# Editing a minibinder against MinC

The target was the probable septum site-determining protein MinC from *Aliivibrio salmonicida*.

Target sequence: MTKTADLKGSNFTLSVLHLPNDDITQALSMLEQKVAQAPSFFASAPVVINIENVSNEINFVDLKLGVERTGMIPVGITGCKDKEKQAQATSAGFAVMTSFTPQQVTQKANMQPTKVVRTPIRSGQQVYAKDADLVILNHVSPGAEVIADGSIHIHGTLRGRAIAGASGQKEAKIFCKNLQAELISIAGNYWLSDQINKEYWHQNVMVTMVEDHIKIDTLTL

Starting binder sequence: SNAMLDQFLDFVRENPGLNKKQYAAVLRQFFRQGGQIPEELLRYELRQAGFDFEDFAADPEIRRALEEAARNQ

Co-folded model of the target and the binder:
Amino acid sequence: MTKTADLKGSNFTLSVLHLPNDDITQALSMLEQKVAQAPSFFASAPVVINIENVSNEINFVDLKLGVERTGMIPVGITGCKDKEKQAQATSAGFAVMTSFTPQQVTQKANMQPTKVVRTPIRSGQQVYAKDADLVILNHVSPGAEVIADGSIHIHGTLRGRAIAGASGQKEAKIFCKNLQAELISIAGNYWLSDQINKEYWHQNVMVTMVEDHIKIDTLTL
Amino acid sequence: SNAMLDQFLDFVRENPGLNKKQYAAVLRQFFRQGGQIPEELLRYELRQAGFDFEDFAADPEIRRALEEAARNQ
């Protein structure tokens, strides 16, 4: 029994066609039926195809053409970890979207449990929380680096580097008890130590991104 | 709203493999959902993605959305 392909959207979102199994022809037929229900809504609209449930080889050229026949524009492939399939998709003209979610900031459908580290992060060490928040229950030494796709909470002194929202999440925050950082970054925007106003040094702070600029607030707790 | 703009910007910045047609489709969808973007910012984003703004402004739907945004200033 075949599963129905699902097409959803909210806020700023892109439609995602979830392929339920290896029968791509049937999924494309169901997409045509869905598009026929609201032709003006779907005309020239972008769609991302999730292939995580497809185990067989995929003819990506045929997939692209099949989606295009519906009047939609296939923009990308998600749900694929196989590098050979990724290369085939790219060759056929898809963007490969390894971290895509429809509501990237607010939905976080693939968020992992918060990563907690209780030991000091020492010079030359790097800690990365993929698809997760990071909590450090100790200090971050000079020359150490802590990275998260989500927010970073440092219950200690930050002397090294902290990189939150590493996948592009602008709502990510950095908290630390004592700011002495070499670098702070949220979603690719960064300040080096010499760019940080001295009034924030040694302070308990929250670091955020506001209108593409880093902002630091002192916390009185 | 700013949240919608932020979500659009996050998507295009995180997906540098989008070609021009795909980028335009995403941008049209952003406008169809009520999104607004300052023209100067769109010019910057398109240049960062390797695209010529005038190719996008030639799209009637995109042009109309930019003209509407300019009129609302």
């Amino acid at each position: 029994m075949t599963k129905t392909a699902d097409l959803k959207g909210s806020n700023f979102t892109l439609s995602v066609l979830h392929l339920p199994n290896d029968d791509i022809t049937q999924a494309l037929s169901m997409l045509e039926q869905k598009v026929a229900q609201a032709p003006s809504f779907f005309a020239s609209a972008p769609v991302v195809i999730n292939i995580e449930n497809v185990s067989n080889e995929i003819n990506f050229v045929d997939l692209k053409l099949g989606v295009e026949r519906t009047g939609m524009i296939p923009v990308g492939i998600t749900g694929c970890k196989d590098k050979e399939k990724q290369a085939q998709a790219t060759s056929a003209g898809f963007a490969v979207m390894t971290s895509f979610t429809p509501q990237q900031v607010t939905q976080k459908a693939n968020m992992q449990p918060t990563k907690v580290v209780r030991t000091p992060i020492r010079s030359g060490q790097q800690v990365y929380a993929k698809d997760a928040d990071l909590v450090i229950l100790n200090h971050v030494s000079p020359g150490a680096e802590v990275i998260a796709d989500g927010s970073i909470h440092i219950h200690g002194t930050l002397r090294g580097r902290a990189i939150a929202g590493a996948s592009g999440q602008k709502e990510a925050k950095i908290f630390c008890k004592n700011l002495q950082a070499e670098l702070i970054s949220i979603a690719g925007n960064y300040w080096l130590s010499d760019q940080i106003n001295k009034e924030y040094w040694h302070q308990n702070v929250m670091v955020t991104m506001v209108e593409d600029h880093i902002k630091i607030d002192t916390l009185t707790l | 709203s700013n949240a919608m703009l932020d979500q659009f910007l996050d998507f295009v910045r995180e997906n540098p493999g989008l070609n021009k047609k795909q980028y335009a489709a995403v941008l049209r969808q952003f406008f169809r959902q009520g999104g607004q973007i300052p023209e100067e910012l769109l010019r910057y984003e398109l240049r960062q993605a390797g695209f010529d703004f005038e190719d996008f402004a030639a799209d009637p739907e995109i042009r109309r959305a930019l003209e509407e945004a300019a009129r609302n200033q």

All structures and binding outcomes here were computed, with no experimental measurements behind them.

## 1. Phe8Ile+Arg28Asn

In the binder's first helix, Phe8 rested against target Phe12; in its second, Arg28 grazed target Ser44 and Ile73. The candidate was predicted to associate with MinC about as readily as the parent sequence, which was kept. Ile8 still met target Phe12 and Asn28 had no lasting partner, suggesting that neither the ring nor the charge was essential.

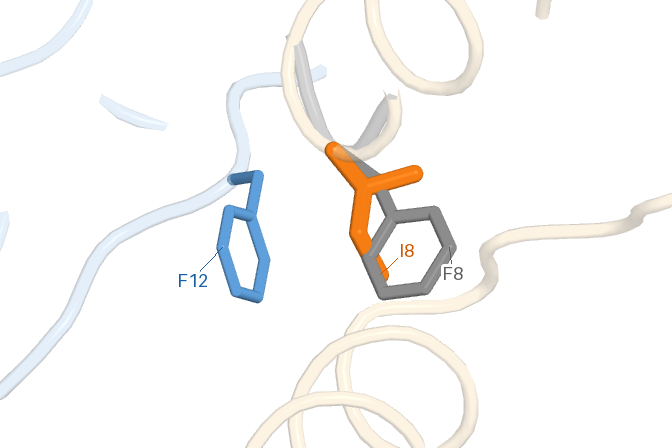
Phe8Ile beside target Phe12, with the old side chain gray, the new one orange and the target blue. Here and below, any dashes link polar atoms that lie close in one sampled model; the text goes by what most predictions agree on, which may be fewer bonds.

## 2. Gln7Leu+Phe30Tyr

Binder Gln7 and Phe30 both touched target Phe12, and Gln7 hydrogen-bonded to its backbone. All told, modelled binding was about the same, and neither edit was retained. Both new residues still touched Phe12. Leucine's side chain cannot hydrogen-bond, but its added contact with target Asn11 may have compensated.

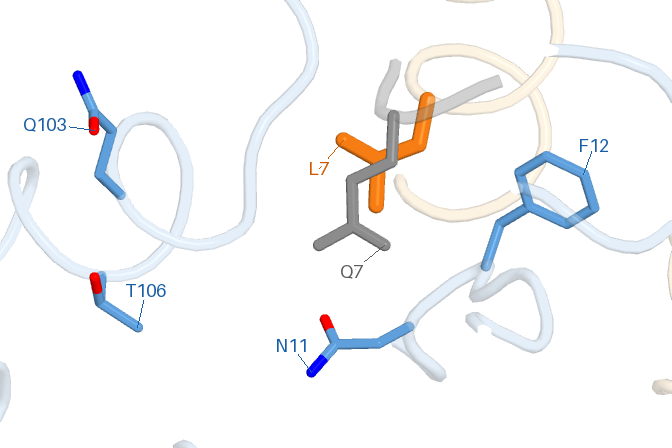
Gln7Leu with target Asn11, Phe12, Gln103 and Thr106.

## 3. Phe11Asn+Glu14Ser

On the binder's first helix, Phe11 lay against target Phe12, Leu14, Met97 and Phe100, while Glu14 had no steady partner. What the pair did was sharply reduce predicted binding, and it was discarded. The binder could no longer be placed reliably. Putting polar asparagine against a hydrophobic patch was the likelier cause, although neither edit was tested alone.

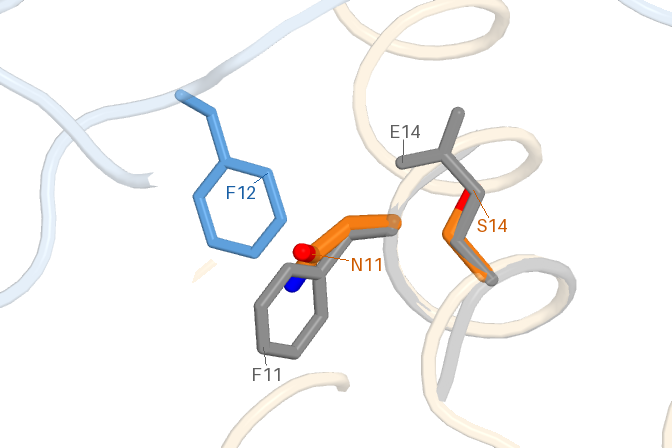
Phe11Asn+Glu14Ser with target Phe12.

## 4. Met4Ala

Met4, early in the binder's first helix, leaned on target Phe12. The predicted affinity with alanine roughly equalled that of the parent sequence, so methionine stayed. Ala4 only brushed Phe12, but the binder shifted and its Arg32 gained hydrogen bonds to target Phe41 and Lys108, perhaps offsetting the loss.

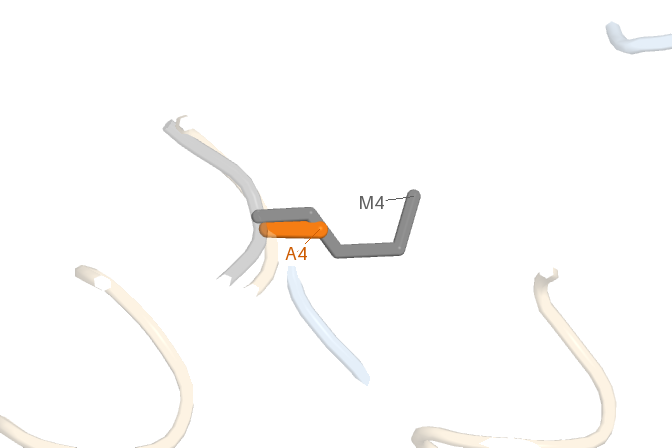
Close-up of Met4Ala on the binder.

## 5. Val26Leu

Val26, in the binder's second helix, contacted target Leu14 and Pro46. According to the prediction, leucine made the binder no better or worse at holding MinC, and the parent sequence stood. Leu26 additionally reached target Phe12 and Val75, while binder Asn15 lost target Met97. The patch apparently had room for a slightly larger aliphatic group.

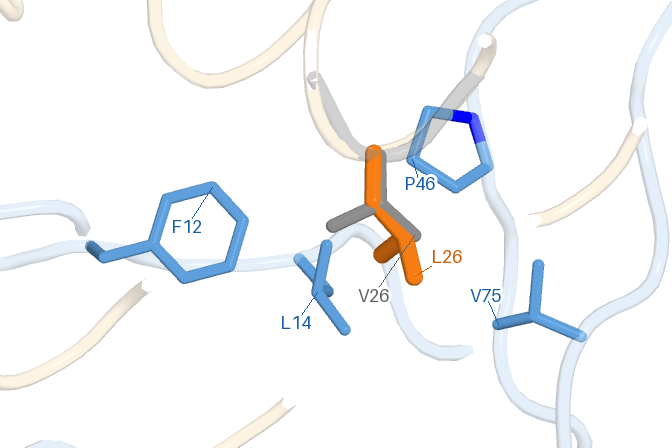
Val26Leu among target Phe12, Leu14, Pro46 and Val75.

## 6. Asp10Ile+Glu14Leu

Neither acidic residue, both on the binder's first helix, touched MinC consistently. With hydrophobic replacements introduced, the computed verdict was essentially no change, and both were dropped. In a shifted pose, Ile10 met target Ser167, Ala187 and Gly188, and the new leucine met target Tyr128 and Ala166. Extra contact did not by itself make a better design.

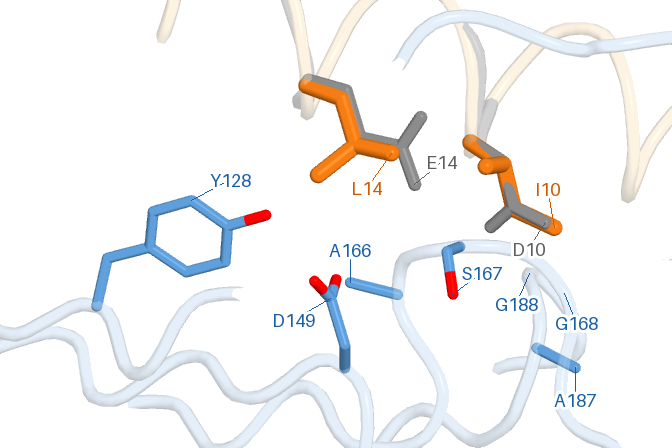
Asp10Ile+Glu14Leu with target Tyr128, Ala166, Ser167, Ala187 and Gly188.

## 7. Gln29Trp+Ala65Gly

Gln29, in the binder's second helix, sat against target Leu14 and Pro46; Ala65, in its fifth, made no regular contact. This candidate was expected to associate about as readily as the parent sequence and was set aside. Trp29 covered target Phe12, Phe41, Ala45 and Pro46. However, binder Arg32 swapped backbone partners and binder Gln33 lost its hydrogen bond to target Thr13, possibly cancelling any benefit.

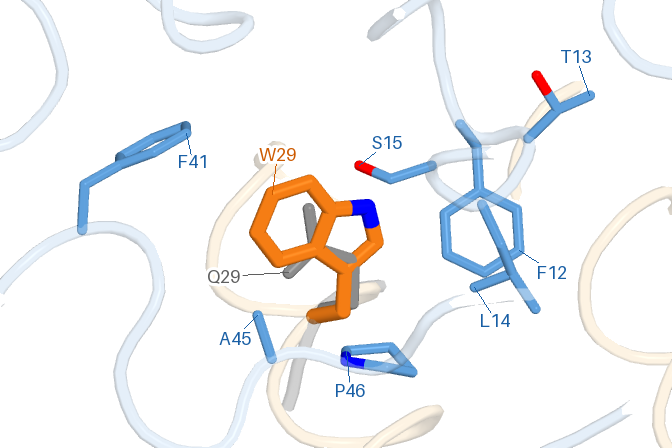
Gln29Trp with target Phe12, Phe41, Ala45 and Pro46.

## 8. Asp10Ile+Arg28Lys

Binder Asp10 had no stable partner, and binder Arg28 only skimmed target Ser44 and Ile73. Overall, the modelled candidate bound much as before, leaving the parent sequence in place. Neither new side chain engaged MinC steadily, which suggested that both positions were peripheral.

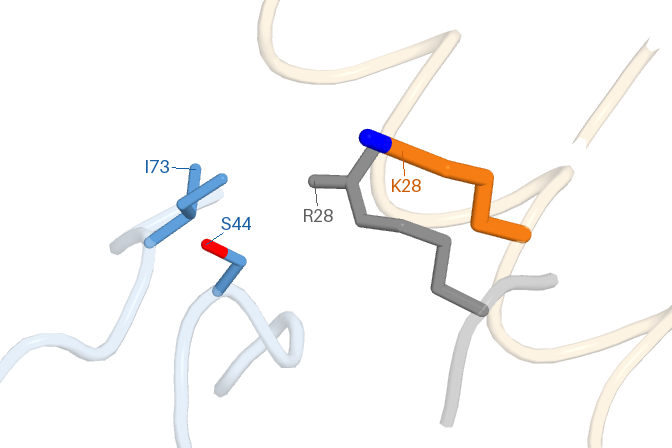
Arg28Lys near target Ser44 and Ile73.

## 9. Gln29Met

This edit replaced the binder's polar amide beside target Leu14 and Pro46 with a flexible thioether. Its effect was to boost predicted binding, and the candidate became the parent sequence. Met29 settled against target Phe41, Ala45 and Pro46, and binder Arg32 gained a hydrogen bond to the Phe41 backbone. Methionine probably suited this nonpolar surface without displacing neighbouring hydrogen bonds, as bulkier tryptophan may have done.

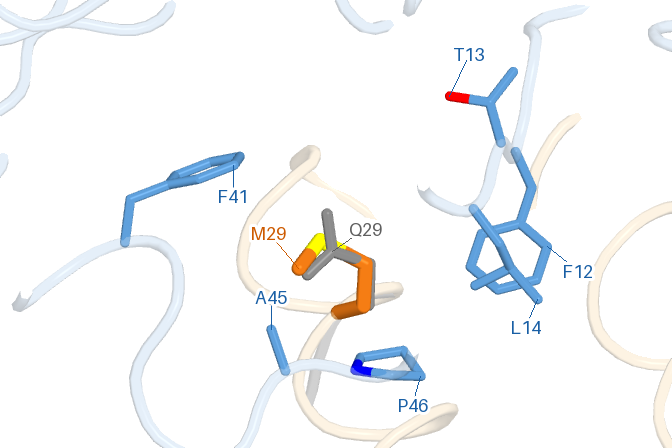
Gln29Met with target Leu14, Phe41, Ala45 and Pro46.

## 10. Asn15Met+Met29Ile

Asn15, in a binder loop, touched target Met97, while binder Met29 touched target Phe41, Ala45 and Pro46. The computed affinity roughly matched that of the parent sequence, which was retained. Met15 spread across target Val48, Gly76 and Ala95 through Met97, whereas Ile29 kept only Pro46. A gain at one site may have balanced a loss at the other.

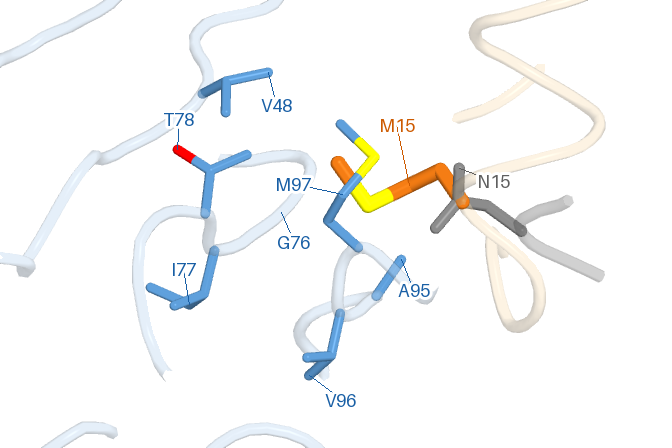
Asn15Met with target Val48, Gly76, Ala95, Val96 and Met97.

## 11. Phe11Leu+Val26Leu

Binder Phe11 contacted target Phe12, Leu14, Met97 and Phe100, and binder Val26 now contacted target Phe12 and Pro46. By the prediction, the two leucines made the binder better at holding MinC, and both were carried forward.

Leu11 kept its predecessor's partners except Leu14, which binder Leu26 covered along with target Pro46 and Val75. Binder Met4 and Gln7 gained hydrogen bonds to target Ser10 and Asn11, respectively. Val26Leu alone had been neutral in the starting sequence, so the leucines may have fitted the patch jointly, but their shares could not be separated.

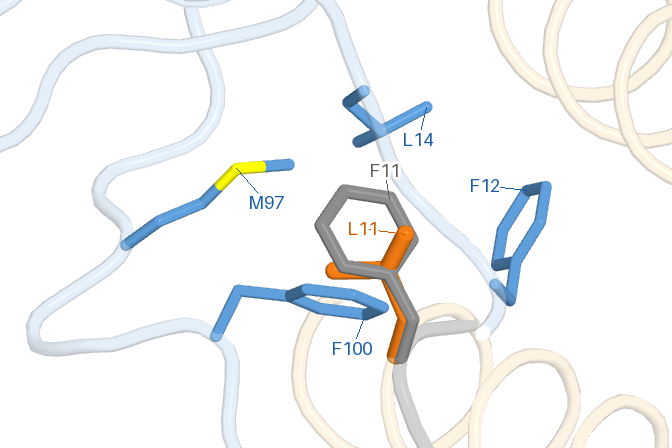
Phe11Leu with target Phe12, Leu14, Met97 and Phe100.

## 12. Ser1Tyr

The binder's terminal Ser1 lay against target Gly9. With tyrosine there, the predicted verdict was no real change, and serine remained. Tyr1 found no lasting partner, while binder Ala3 took over the Gly9 contact, as might happen at an adaptable chain end.

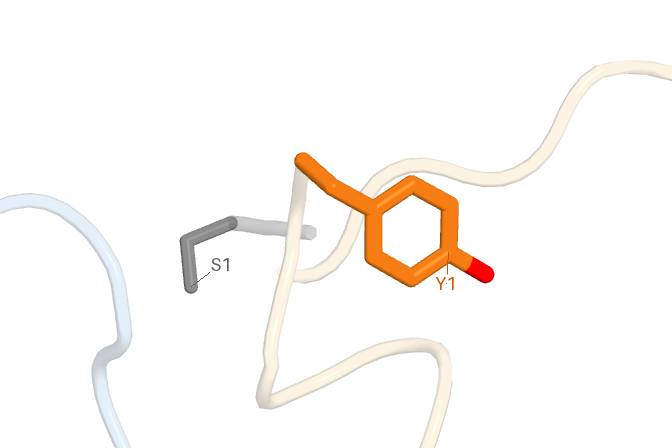
Close-up of Ser1Tyr on the binder.

## 13. Leu11Lys+Gln33Tyr

Binder Leu11 touched target Phe12, Met97 and Phe100; Gln33, in the binder's second helix, touched Phe12 and hydrogen-bonded to target Thr13. The candidate was predicted to associate far less readily than the parent sequence and was rejected. No dependable pose emerged. A charge in the hydrophobic patch, loss of glutamine's hydrogen bonds, or both could have been responsible.

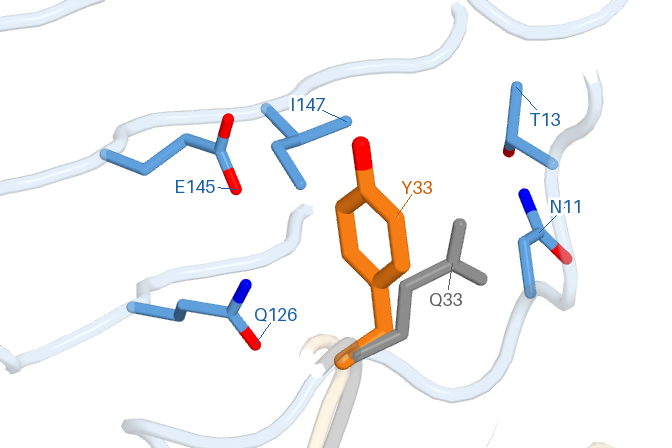
Gln33Tyr with target Asn11, Thr13, Gln126, Glu145 and Ile147.

## 14. Leu11Phe+Tyr44Phe

Binder Leu11 sat against target Phe12, Met97 and Phe100, whereas Tyr44, in the binder's third helix, had no consistent contact. All told, the candidate bound more weakly in the model and was not kept. Phe11 traded target Phe12 for Leu14, and Phe44 grazed target Gln126 and Glu145. The binder moved, and its Leu26 lost target Val75. A ring at position 11 may have fitted less well alongside Leu26, though Tyr44Phe could also have contributed.

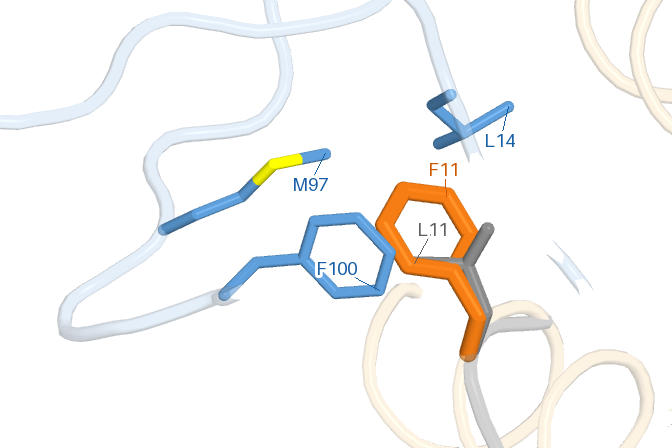
Leu11Phe with target Leu14, Met97 and Phe100.

## 15. Leu26Tyr

Binder Leu26 nestled among target Leu14, Pro46 and Val75. What tyrosine did was greatly reduce predicted binding, so leucine stayed. Tyr26 reached the same residues, but the pose changed and binder Met4 lost target Ser10 and Asn11. The large, polar-tipped ring probably could not fit without disturbing the first helix.

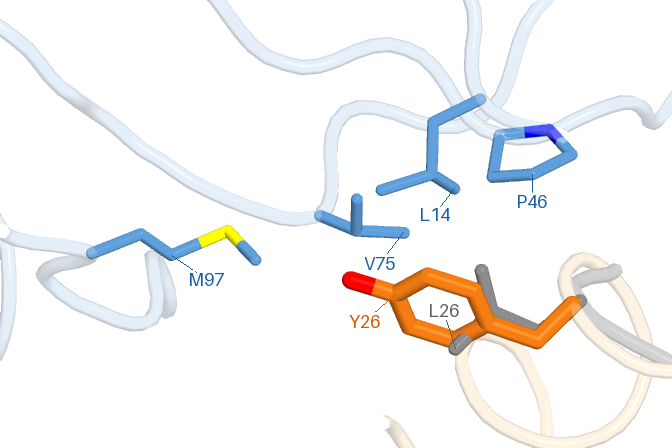
Leu26Tyr with target Leu14, Pro46, Val75 and Met97.

## 16. Met4Ala+Lys20Glu

Binder Met4 touched target Ser10, Asn11 and Phe12, with a backbone hydrogen bond to Ser10. Lys20, in the binder's second helix, had no steady partner. The predicted affinity exceeded that of the parent sequence, and both edits were adopted. Ala4 touched only Asn11 and Glu20 made no lasting contact, so the contacts did not explain the gain. Met4Ala had been neutral in the starting sequence; the charge reversal or the changed surroundings might have mattered.

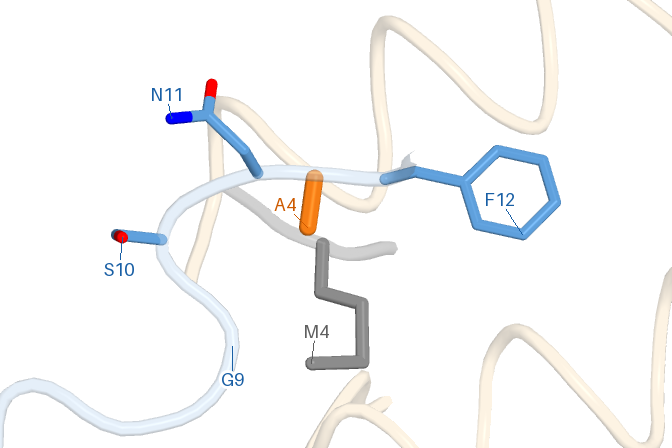
Met4Ala with target Gly9, Ser10, Asn11 and Phe12.

## 17. Leu11Tyr+Leu26Ile

Binder Leu11 now rested on target Met97, and binder Leu26 on target Phe12, Leu14, Pro46 and Val75. According to the prediction, these edits made the binder far worse at holding MinC, and they were dropped. Tyr11 lost Met97 but found other target partners, including hydrogen bonds to Gln104 and Lys108; Ile26 lost Val75. Tyrosine's bulk or isoleucine's branching near the backbone may have spoiled the fit.

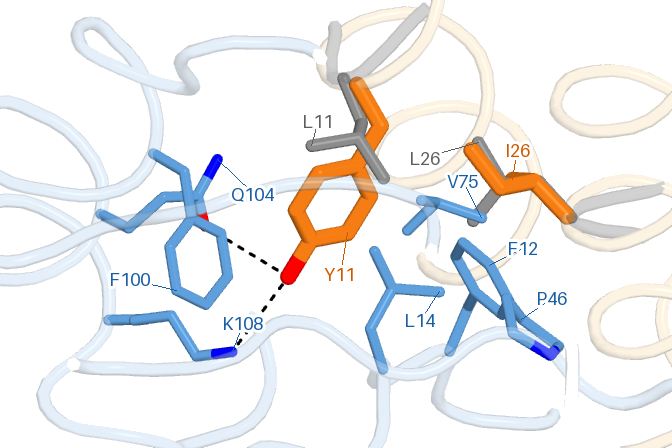
Leu11Tyr+Leu26Ile with target Phe12, Leu14, Pro46, Val75, Phe100, Gln104 and Lys108.

## 18. Ala4Leu

Binder Ala4 touched target Asn11. With leucine introduced, the computed verdict was severe impairment, and alanine was kept. Leu4 met target Ala166 in an altered pose, and binder Gln7 lost its hydrogen bonds to target Asn11 and Phe12. Because methionine had been tolerated earlier, leucine's branched shape was a likelier problem than size alone.

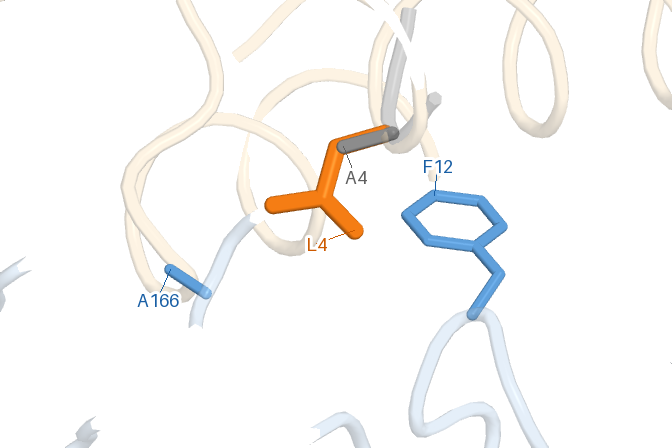
Ala4Leu with target Phe12 and Ala166.

## The final design and what MinC wants

The best design was candidate 16, carrying Met4Ala+Phe11Leu+Lys20Glu+Val26Leu+Gln29Met. It was predicted to bind far better than the start, with a confidently modelled interface.

Final sequence: SNAALDQFLDLVRENPGLNEKQYAALLRMFFRQGGQIPEELLRYELRQAGFDFEDFAADPEIRRALEEAARNQ

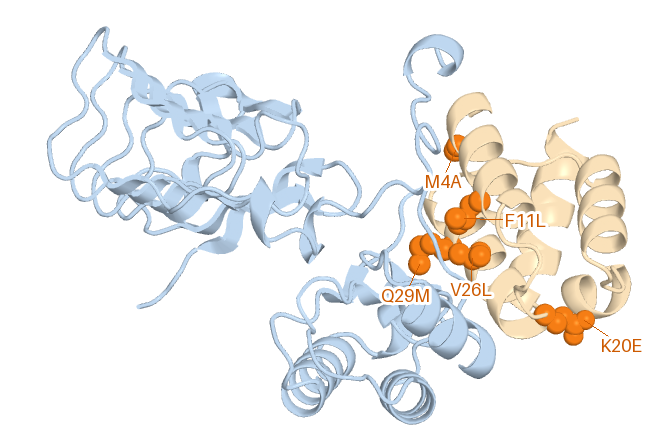
The final complex, with the target pale blue, the binder pale orange and side chains differing from the start as orange spheres.

The predictions favored two binder helices presenting medium-sized nonpolar side chains to target Phe12, Leu14, Pro46, Val75 and Met97. The best combination was leucine at binder positions 11 and 26 and methionine at 29, with Phe8, Ala25 and Phe30 completing the binder's hydrophobic face. Alanine at 4 was favored together with glutamate at 20.

Around that face, the favored design used polar side chains to hydrogen-bond to MinC's backbone: binder Gln7 to target Phe12, Gln22 to target Pro74 and Gly93, Arg28 to target Ser44, Arg32 to target Phe41, and Gln33 to target Thr13. None was edited alone, and positions 7 and 28 tolerated replacement early on.

The predictions argued most directly against tyrosine at binder position 26 and leucine at 4. Paired edits also cautioned against asparagine, lysine or tyrosine at 11, phenylalanine there alongside Leu26, isoleucine at 26 and tyrosine at 33. Adding hydrophobic bulk at peripheral positions 1, 10 and 14 brought no predicted benefit.